The target, glucosamine-6-phosphate deaminase from Vibrio: MTDTTNLSNEQLSLLGKALLSVQRLENSLYQSIRALCKQNSSSDTQAIENLTSEQFLKGTITELKPVIQQLYDVFGETLALSSAELNEFLYKRNLVSLSFWQVTTTSVKGNEKLANPTQFLQELIDQCDLWLTKVDHK

The starting nanobody: EVQLVESGGGLVQPGGSLTLSCAASGFSLSDSILAWYRQAPGKKRELVAGITKRGLTDYMDSVKGRFTISRDNAKNSVYLQMNSLRAEDTAVYYCAATNTDIGYRTYWGQGTLVTVSS

A model of the two together, with the target as the first chain:
């Protein structure tokens, strides 16, 4: 173990599991919203329907704020996750996918830090699993 | 052979209580997310409650405060305590177990009928 790794082998394994849990939820959200667009085809849904899975909900939280608002303006409570749940997911997704070394290394100042990366990853996996159950609901 | 078997359904008056049980055989529930779904005639199946491997729970809004999901890994079982039952809770209730480590496969029980009527 070296001081430069920031994470144990167990934590790296949890990071891998968390990234996969995030990707499964992203795909299920994409598929569910495409299905809603087909049921409710209109000019309001056209931009959303044209997104690929690789484009869907990508970006910073600031960039995504109007996209999230549009989803809830169009679909409202027919969406499986609330606006609060979706915002929470996207925030945590960005920490894991875009910023994880920054929030876990002690050498980066001024940024949010995770006090317990193991607990954060375990809880994120659990939360994504529950959210996925809601999105896959029939 | 992998099986989930529900029990505990029946006829109950509004305001009454029931406990549903689901026992697994042929696999361990400890590796699974567990959930209860319900389906009323002519309606879509809907998620009632879920519980993760680590015990995090979530509920549909209409049952929050009335229903409690729990798991007992030693007995390889999942439970749904249903209190303050209402007519709209009438449905066939299914337990489901989803293993998220391999293949993301969901196993379903055969269902148990809950009827809430005065």
């Amino acid at each position: 173990m070296t001081d430069t790794t920031n994470l144990s082998n167990e934590q790296l394994s949890l990071l891998g599991k968390a990234l996969l849990s995030v990707q499964r939820l992203e795909n299920s959200l994409y598929q569910s919203i495409r299905a809603l667009c087909k049921q409710n085809s209109s000019s309001d849904t056209q931009a959303i329907e044209n997104l690929t899975s690789e484009q869907f909900l990508k970006g910073t939280i600031t960039e995504l704020k109007p996209v999230i608002q549009q989803l809830y303006d169009v679909f409202g409570e027919t969406l499986a996750l609330s606006s609060a749940e979706l915002n929470e997911f996207l925030y945590k997704r960005n920490l894991v996918s875009l910023s994880f070394w920054q929030v876990t290394t002690t050498s980066v100042k001024g940024n949010e830090k995770l006090a317990n990366p193991t607990q954060f990853l375990q809880e994120l996996i659990d939360q994504c699993d529950l959210w996925l159950t809601k999105v896959d609901h029939k | 052979e992998v099986q989930l078997v529900e029990s505990g359904g029946g006829l109950v008056q509004p305001g009454g209580s029931l406990t549903l049980s689901c026992a697994a055989s042929g696999f361990s529930l400890s590796d699974s997310i567990l959930a209860w779904y319900r389906q009323a005639p002519g309606k879509k199946r809907e998620l009632v409650a879920g519980i993760t491997k680590r015990g995090l729970t979530d509920y549909m809004d209409s049952v929050k405060g009335r229903f409690t999901i729990s798991r007992d890994n030693a007995k390889n079982s999942v439970y749904l305590q249903m209190n303050s039952l209402r007519a709209e809770d009438t449905a066939v209730y299914y337990c489901a177990a989803t293993n998220t480590d391999i293949g993301y496969r969901t196993y379903w029980g055969q269902g148990t009928l809950v009827t809430v009527s005065s």

The site was mostly helical, centred on target residues Q122 to K134, where acidic D126 and D129 lay beside hydrophobic L130 and L132. The binder's CDR2 covered target D126 and L130, while CDR1 met target D129 and CDR3 reached target R24, D129 and L132. Numbering is sequential along each chain, not by an antibody scheme. All structures and binding outcomes were computed rather than measured.

The first variant changed the binder's L to M at position 56, Y to R at 104 and R to E at 105, and predicted binding was much stronger. In CDR3, R104 kept the tyrosine's packing against target R24 and L132, adding salt bridges to target D129 and D136 and a hydrogen bond to the D129 backbone. These plausibly outweighed the nearby positive charge of R24. Binder M56 extended its contacts to target E123, while position 105 remained unengaged. The three replacements, whose effects could not be separated, became part of the working design.

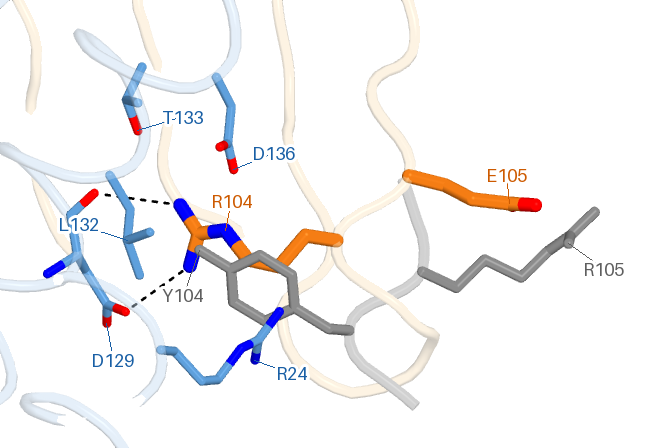
Y to R at 104 and R to E at 105, with old side chains gray, new ones orange, and target R24, D129, L132 and D136 blue. Throughout, dashed lines are the polar contacts of just the one model drawn; the description keeps to bonds found in a majority of the models.

Replacing T with F at position 52 and D with K at 58 lowered predicted affinity sharply. No reliable pose emerged. In CDR2, T52 had rested against target D126 and L130, where a ring may not fit, and D58 had paired with target K134, which a lysine would probably repel.

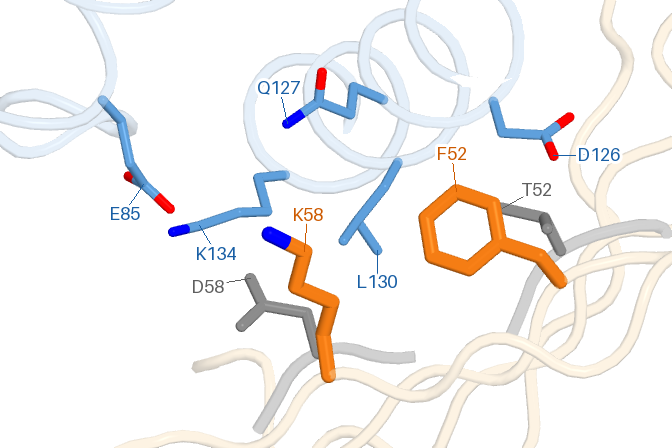
T to F at 52 and D to K at 58, with target E85, D126, L130 and K134.

With I to F at position 51 and T to S at 100, the modelled interface deteriorated. Binder position 51 still only grazed target L130. Hydrogen bonds involving backbone atoms appeared between binder S100 and target R24, and between binder Y37 and target T133, but perhaps did not repay the loss of the salt bridge from binder D58 to target K134.

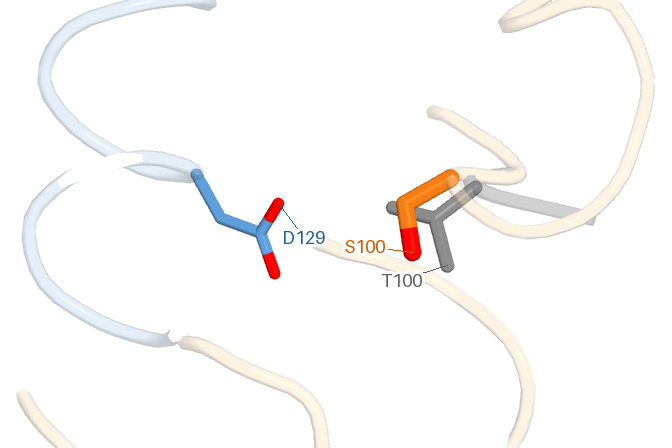
T to S at 100, with target D129.

Changing I to F at position 33, I to R at 51 and G to Y at 103 was expected to reduce affinity. In CDR1, F33 added target L130 and T133 to the existing D129 contact. Binder R51 had no steady partner, and Y103 just brushed target R24. The broader packing did not explain the decline.

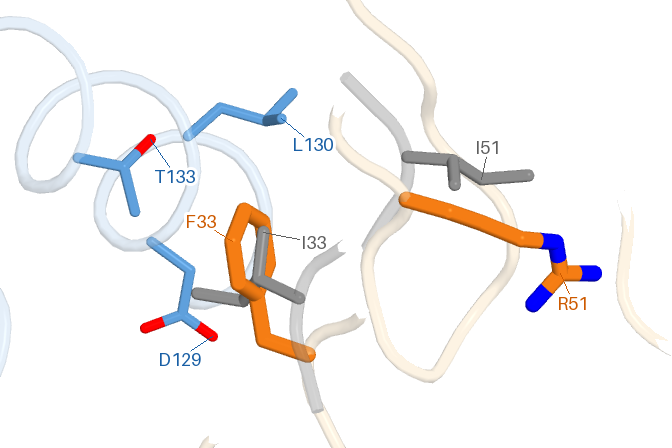
I to F at 33 and I to R at 51, with target D129, L130 and T133.

Next came I to V at position 51 and R to H at 104, and predicted binding was weaker. Binder position 51 stayed peripheral. The shorter, largely neutral histidine kept only target L132, so the lost salt bridges to target D129 and D136 were a likely cost.

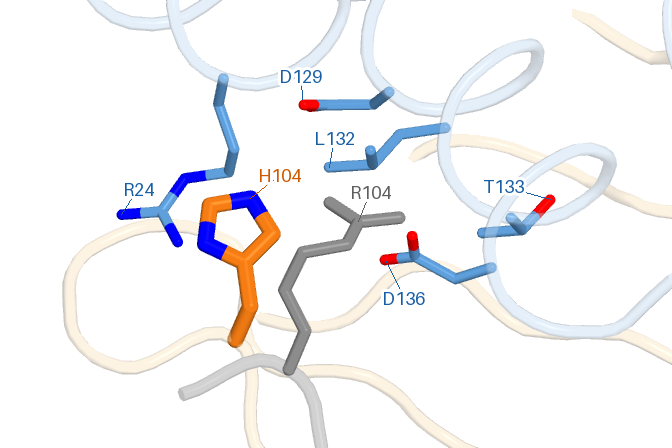
R to H at 104, with target R24, D129, L132 and D136.

A variant combining R to Y at position 54, T to S at 100 and R to N at 104 had much lower predicted affinity. Binder Y54 lay against target Q122, I125 and D126 but could not keep arginine's salt bridge to D126. Neither CDR3 replacement held a steady contact. Removing both positive charges from this acidic helix probably hurt.

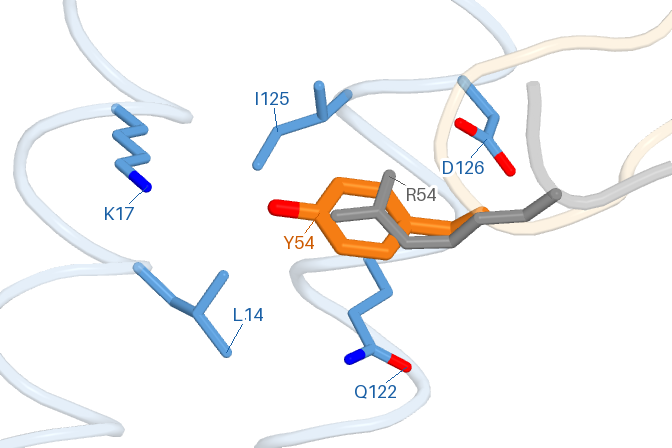
R to Y at 54, with target Q122, I125 and D126.

Changing D to T at position 31, I to L at 33 and R to G at 104 left predicted affinity about the same. Binder position 31 stayed out of contact, and G104 lost everything the arginine had held. Other binder residues may have compensated: L33 added target L130 and T133, D58 met target L130, and T100 gained hydrogen bonds to target R24 and D129. The working design stayed as it was.

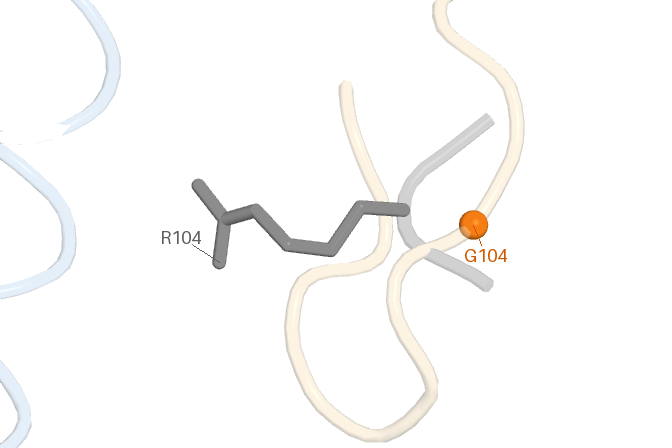
R to G at 104, with the old binder laid onto the new pose.

Pairing I to L at position 33 with M to G at 56 also made little difference to predicted binding. Glycine gave up methionine's packing on target E123, D126, Q127 and L130. Possibly offsetting this, binder L33 reached target L130, T100 settled against target D129, and R104 hydrogen-bonded to target T133. This variant was not kept either.

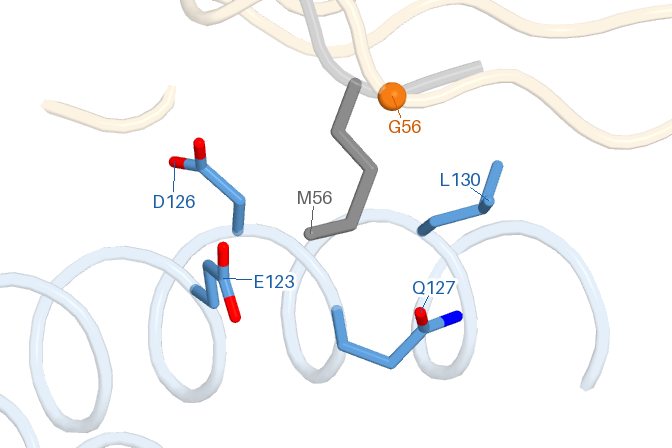
M to G at 56, with target E123, D126, Q127 and L130.

After I to F at position 51 and T to K at 52, the modelled interface deteriorated badly. The binder could not be placed with confidence. Lysine might seem a good partner for target D126, but it may have been too long for threonine's spot against target D126 and L130.

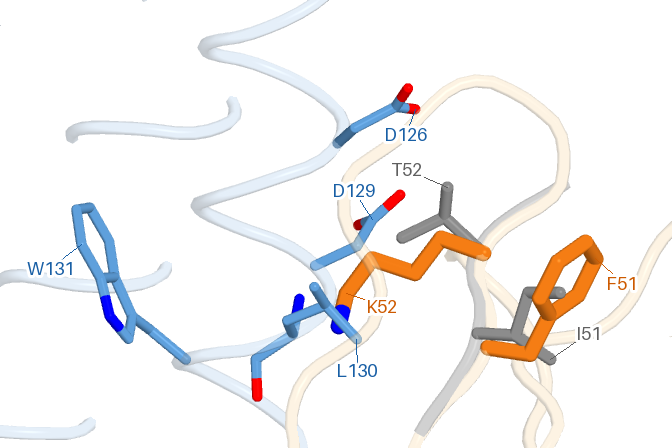
T to K at 52 and I to F at 51, laid onto the earlier pose, with target D126, D129, L130 and W131.

The replacements I to Y at position 33, T to Y at 52 and T to L at 57 made predicted binding far weaker. Binder I33 had touched target D129, T52 had lain against target D126 and L130, and T57 had skimmed the latter. Larger side chains may have crowded the helix, though there was no dependable pose to confirm it.

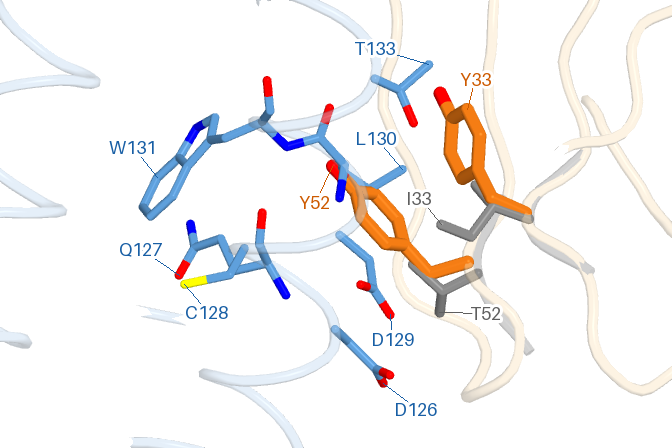
T to Y at 52 and I to Y at 33, laid onto the earlier pose, with target D126, D129, L130 and T133.

Combining I to L at position 33 with G to N at 103 was expected to enhance affinity. Leucine spanned target D129 and L130, where isoleucine had met only D129, and binder N103 lightly touched target R24. Binder T100 gained packing on target D129, R104 a hydrogen bond to target T133, and framework R45 a backbone hydrogen bond to target H137. The overall fit may have tightened, and both replacements entered the working design.

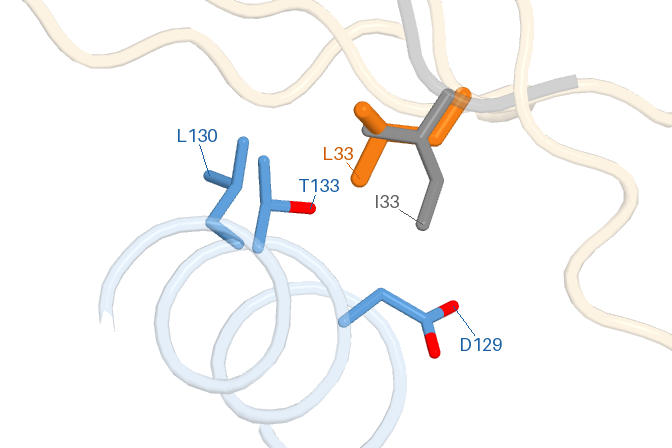
I to L at 33, with target D129, L130 and T133.

With R to N at position 54 and R to K at 104, predicted affinity was far lower. Binder N54 offered target D126 a hydrogen bond in place of a salt bridge. Binder K104 retained only the bridge to target D136, suggesting that charge alone could not reproduce the contacts of arginine's broad guanidinium group.

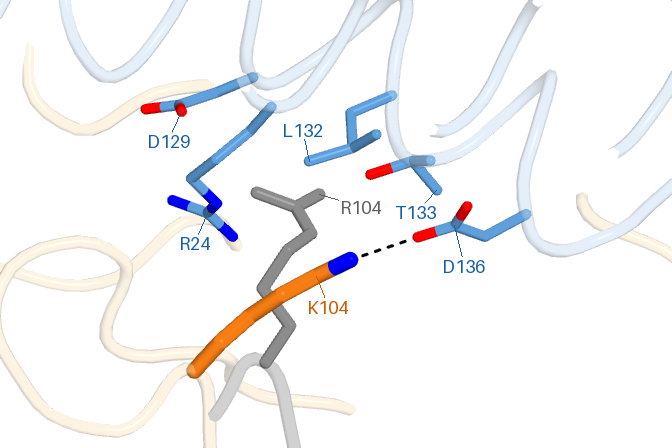
R to K at 104, with target R24, D129, T133 and D136.

Changing R to E at position 54 and R to Y at 104 greatly weakened predicted binding. The pose became uncertain. The starting design had accommodated tyrosine at 104, so repulsion between binder E54 and target D126 was a reasonable suspect, alongside the loss of both arginines' salt bridges.

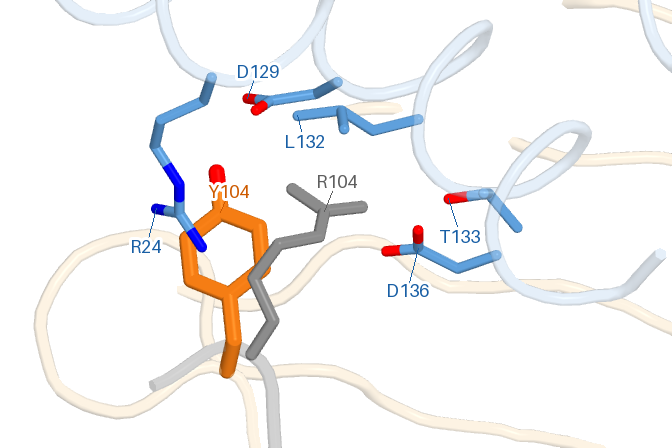
R to Y at 104, laid onto the earlier pose, with target R24, D129, L132 and D136.

A CDR3 variant carried T to I at position 98, N to D at 99 and I to S at 102, and the modelled interface improved. Binder S102 turned a glancing contact with target R24 into a backbone hydrogen bond, I98 brushed target T133, and position 99 stayed unengaged. The binder's unchanged D101 gained a salt bridge to target K17, suggesting that the loop had resettled. All three replacements joined the working design.

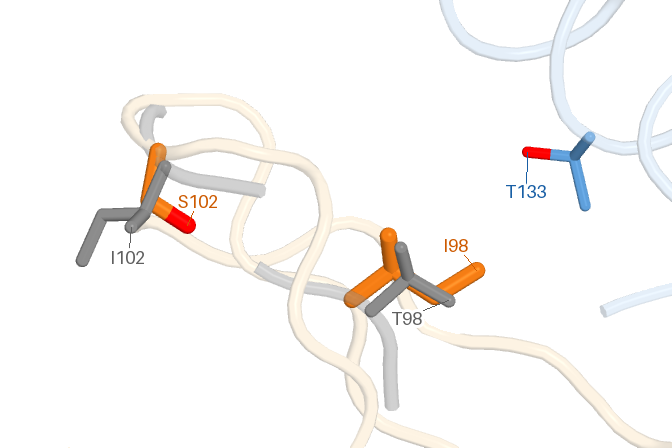
I to S at 102 and T to I at 98, with target T133.

Together, L to V at position 33, M to D at 56 and S to R at 102 were expected to reduce affinity substantially. Valine lost target L130, and arginine lost the backbone bond to target R24. Aspartate traded methionine's broad packing for a probably repulsive position near target D126, which also lost its hydrogen bond with binder T52.

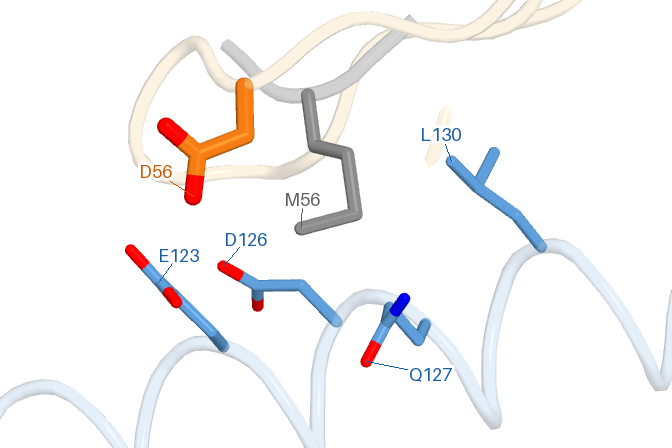
M to D at 56, with target E123, D126, Q127 and L130.

Following D to F at position 58 and R to P at 104, predicted binding was much weaker. No convincing pose was found. Neither new side chain could sustain the old salt bridges to target K134 and D129, and proline may also have distorted CDR3.

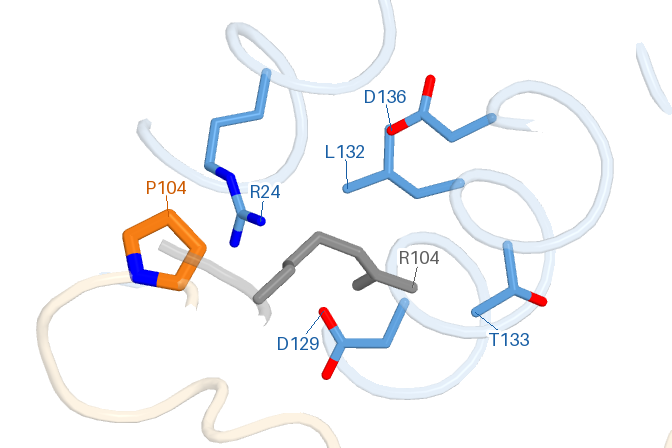
R to P at 104, with target R24, D129, L132 and T133.

Changing L to S at position 33, R to S at 54 and M to V at 56 sent predicted affinity far lower. The binder's placement was unresolved, but these shorter side chains presumably surrendered packing from target Q122 to L130, along with the salt bridge to target D126.

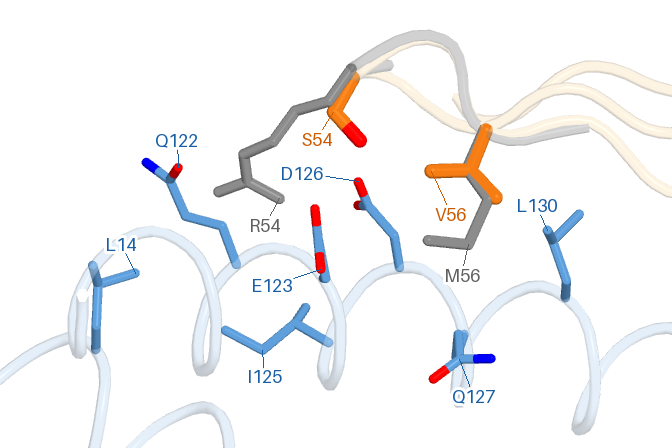
R to S at 54 and M to V at 56, laid onto the earlier pose, with target Q122, E123, D126 and L130.

The best design overall carried L33, M56, I98, D99, S102, N103, R104 and E105, with a confidently modelled interface and much stronger predicted binding than the start.

Its sequence: EVQLVESGGGLVQPGGSLTLSCAASGFSLSDSLLAWYRQAPGKKRELVAGITKRGMTDYMDSVKGRFTISRDNAKNSVYLQMNSLRAEDTAVYYCAAIDTDSNRETYWGQGTLVTVSS

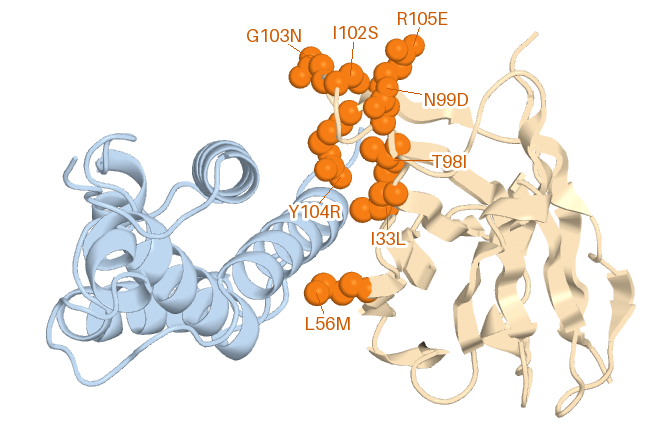
The final complex, with the target pale blue, the binder pale orange and side chains that differ from the start as orange spheres.

The predictions favored a binder that combined packing along the target helix with complementary charges. Binder R54 paired with target D126, R104 with target D129, D58 with target K134, and D101 with target K17. Leucine at binder position 33, a small threonine at 52 and a flexible methionine at 56 covered target L130, while binder S102 made a backbone bond with target R24. Neither M56 nor R104 was indispensable, since glycine was tolerated at each in variants that also introduced L33.

Because replacements always came in groups, lessons about single positions remained inferences. The predictions argued against bulky or long side chains at binder position 52, rings at 33, acids at 54 or 56 beside target D126, and giving up the binder's R54 or D58.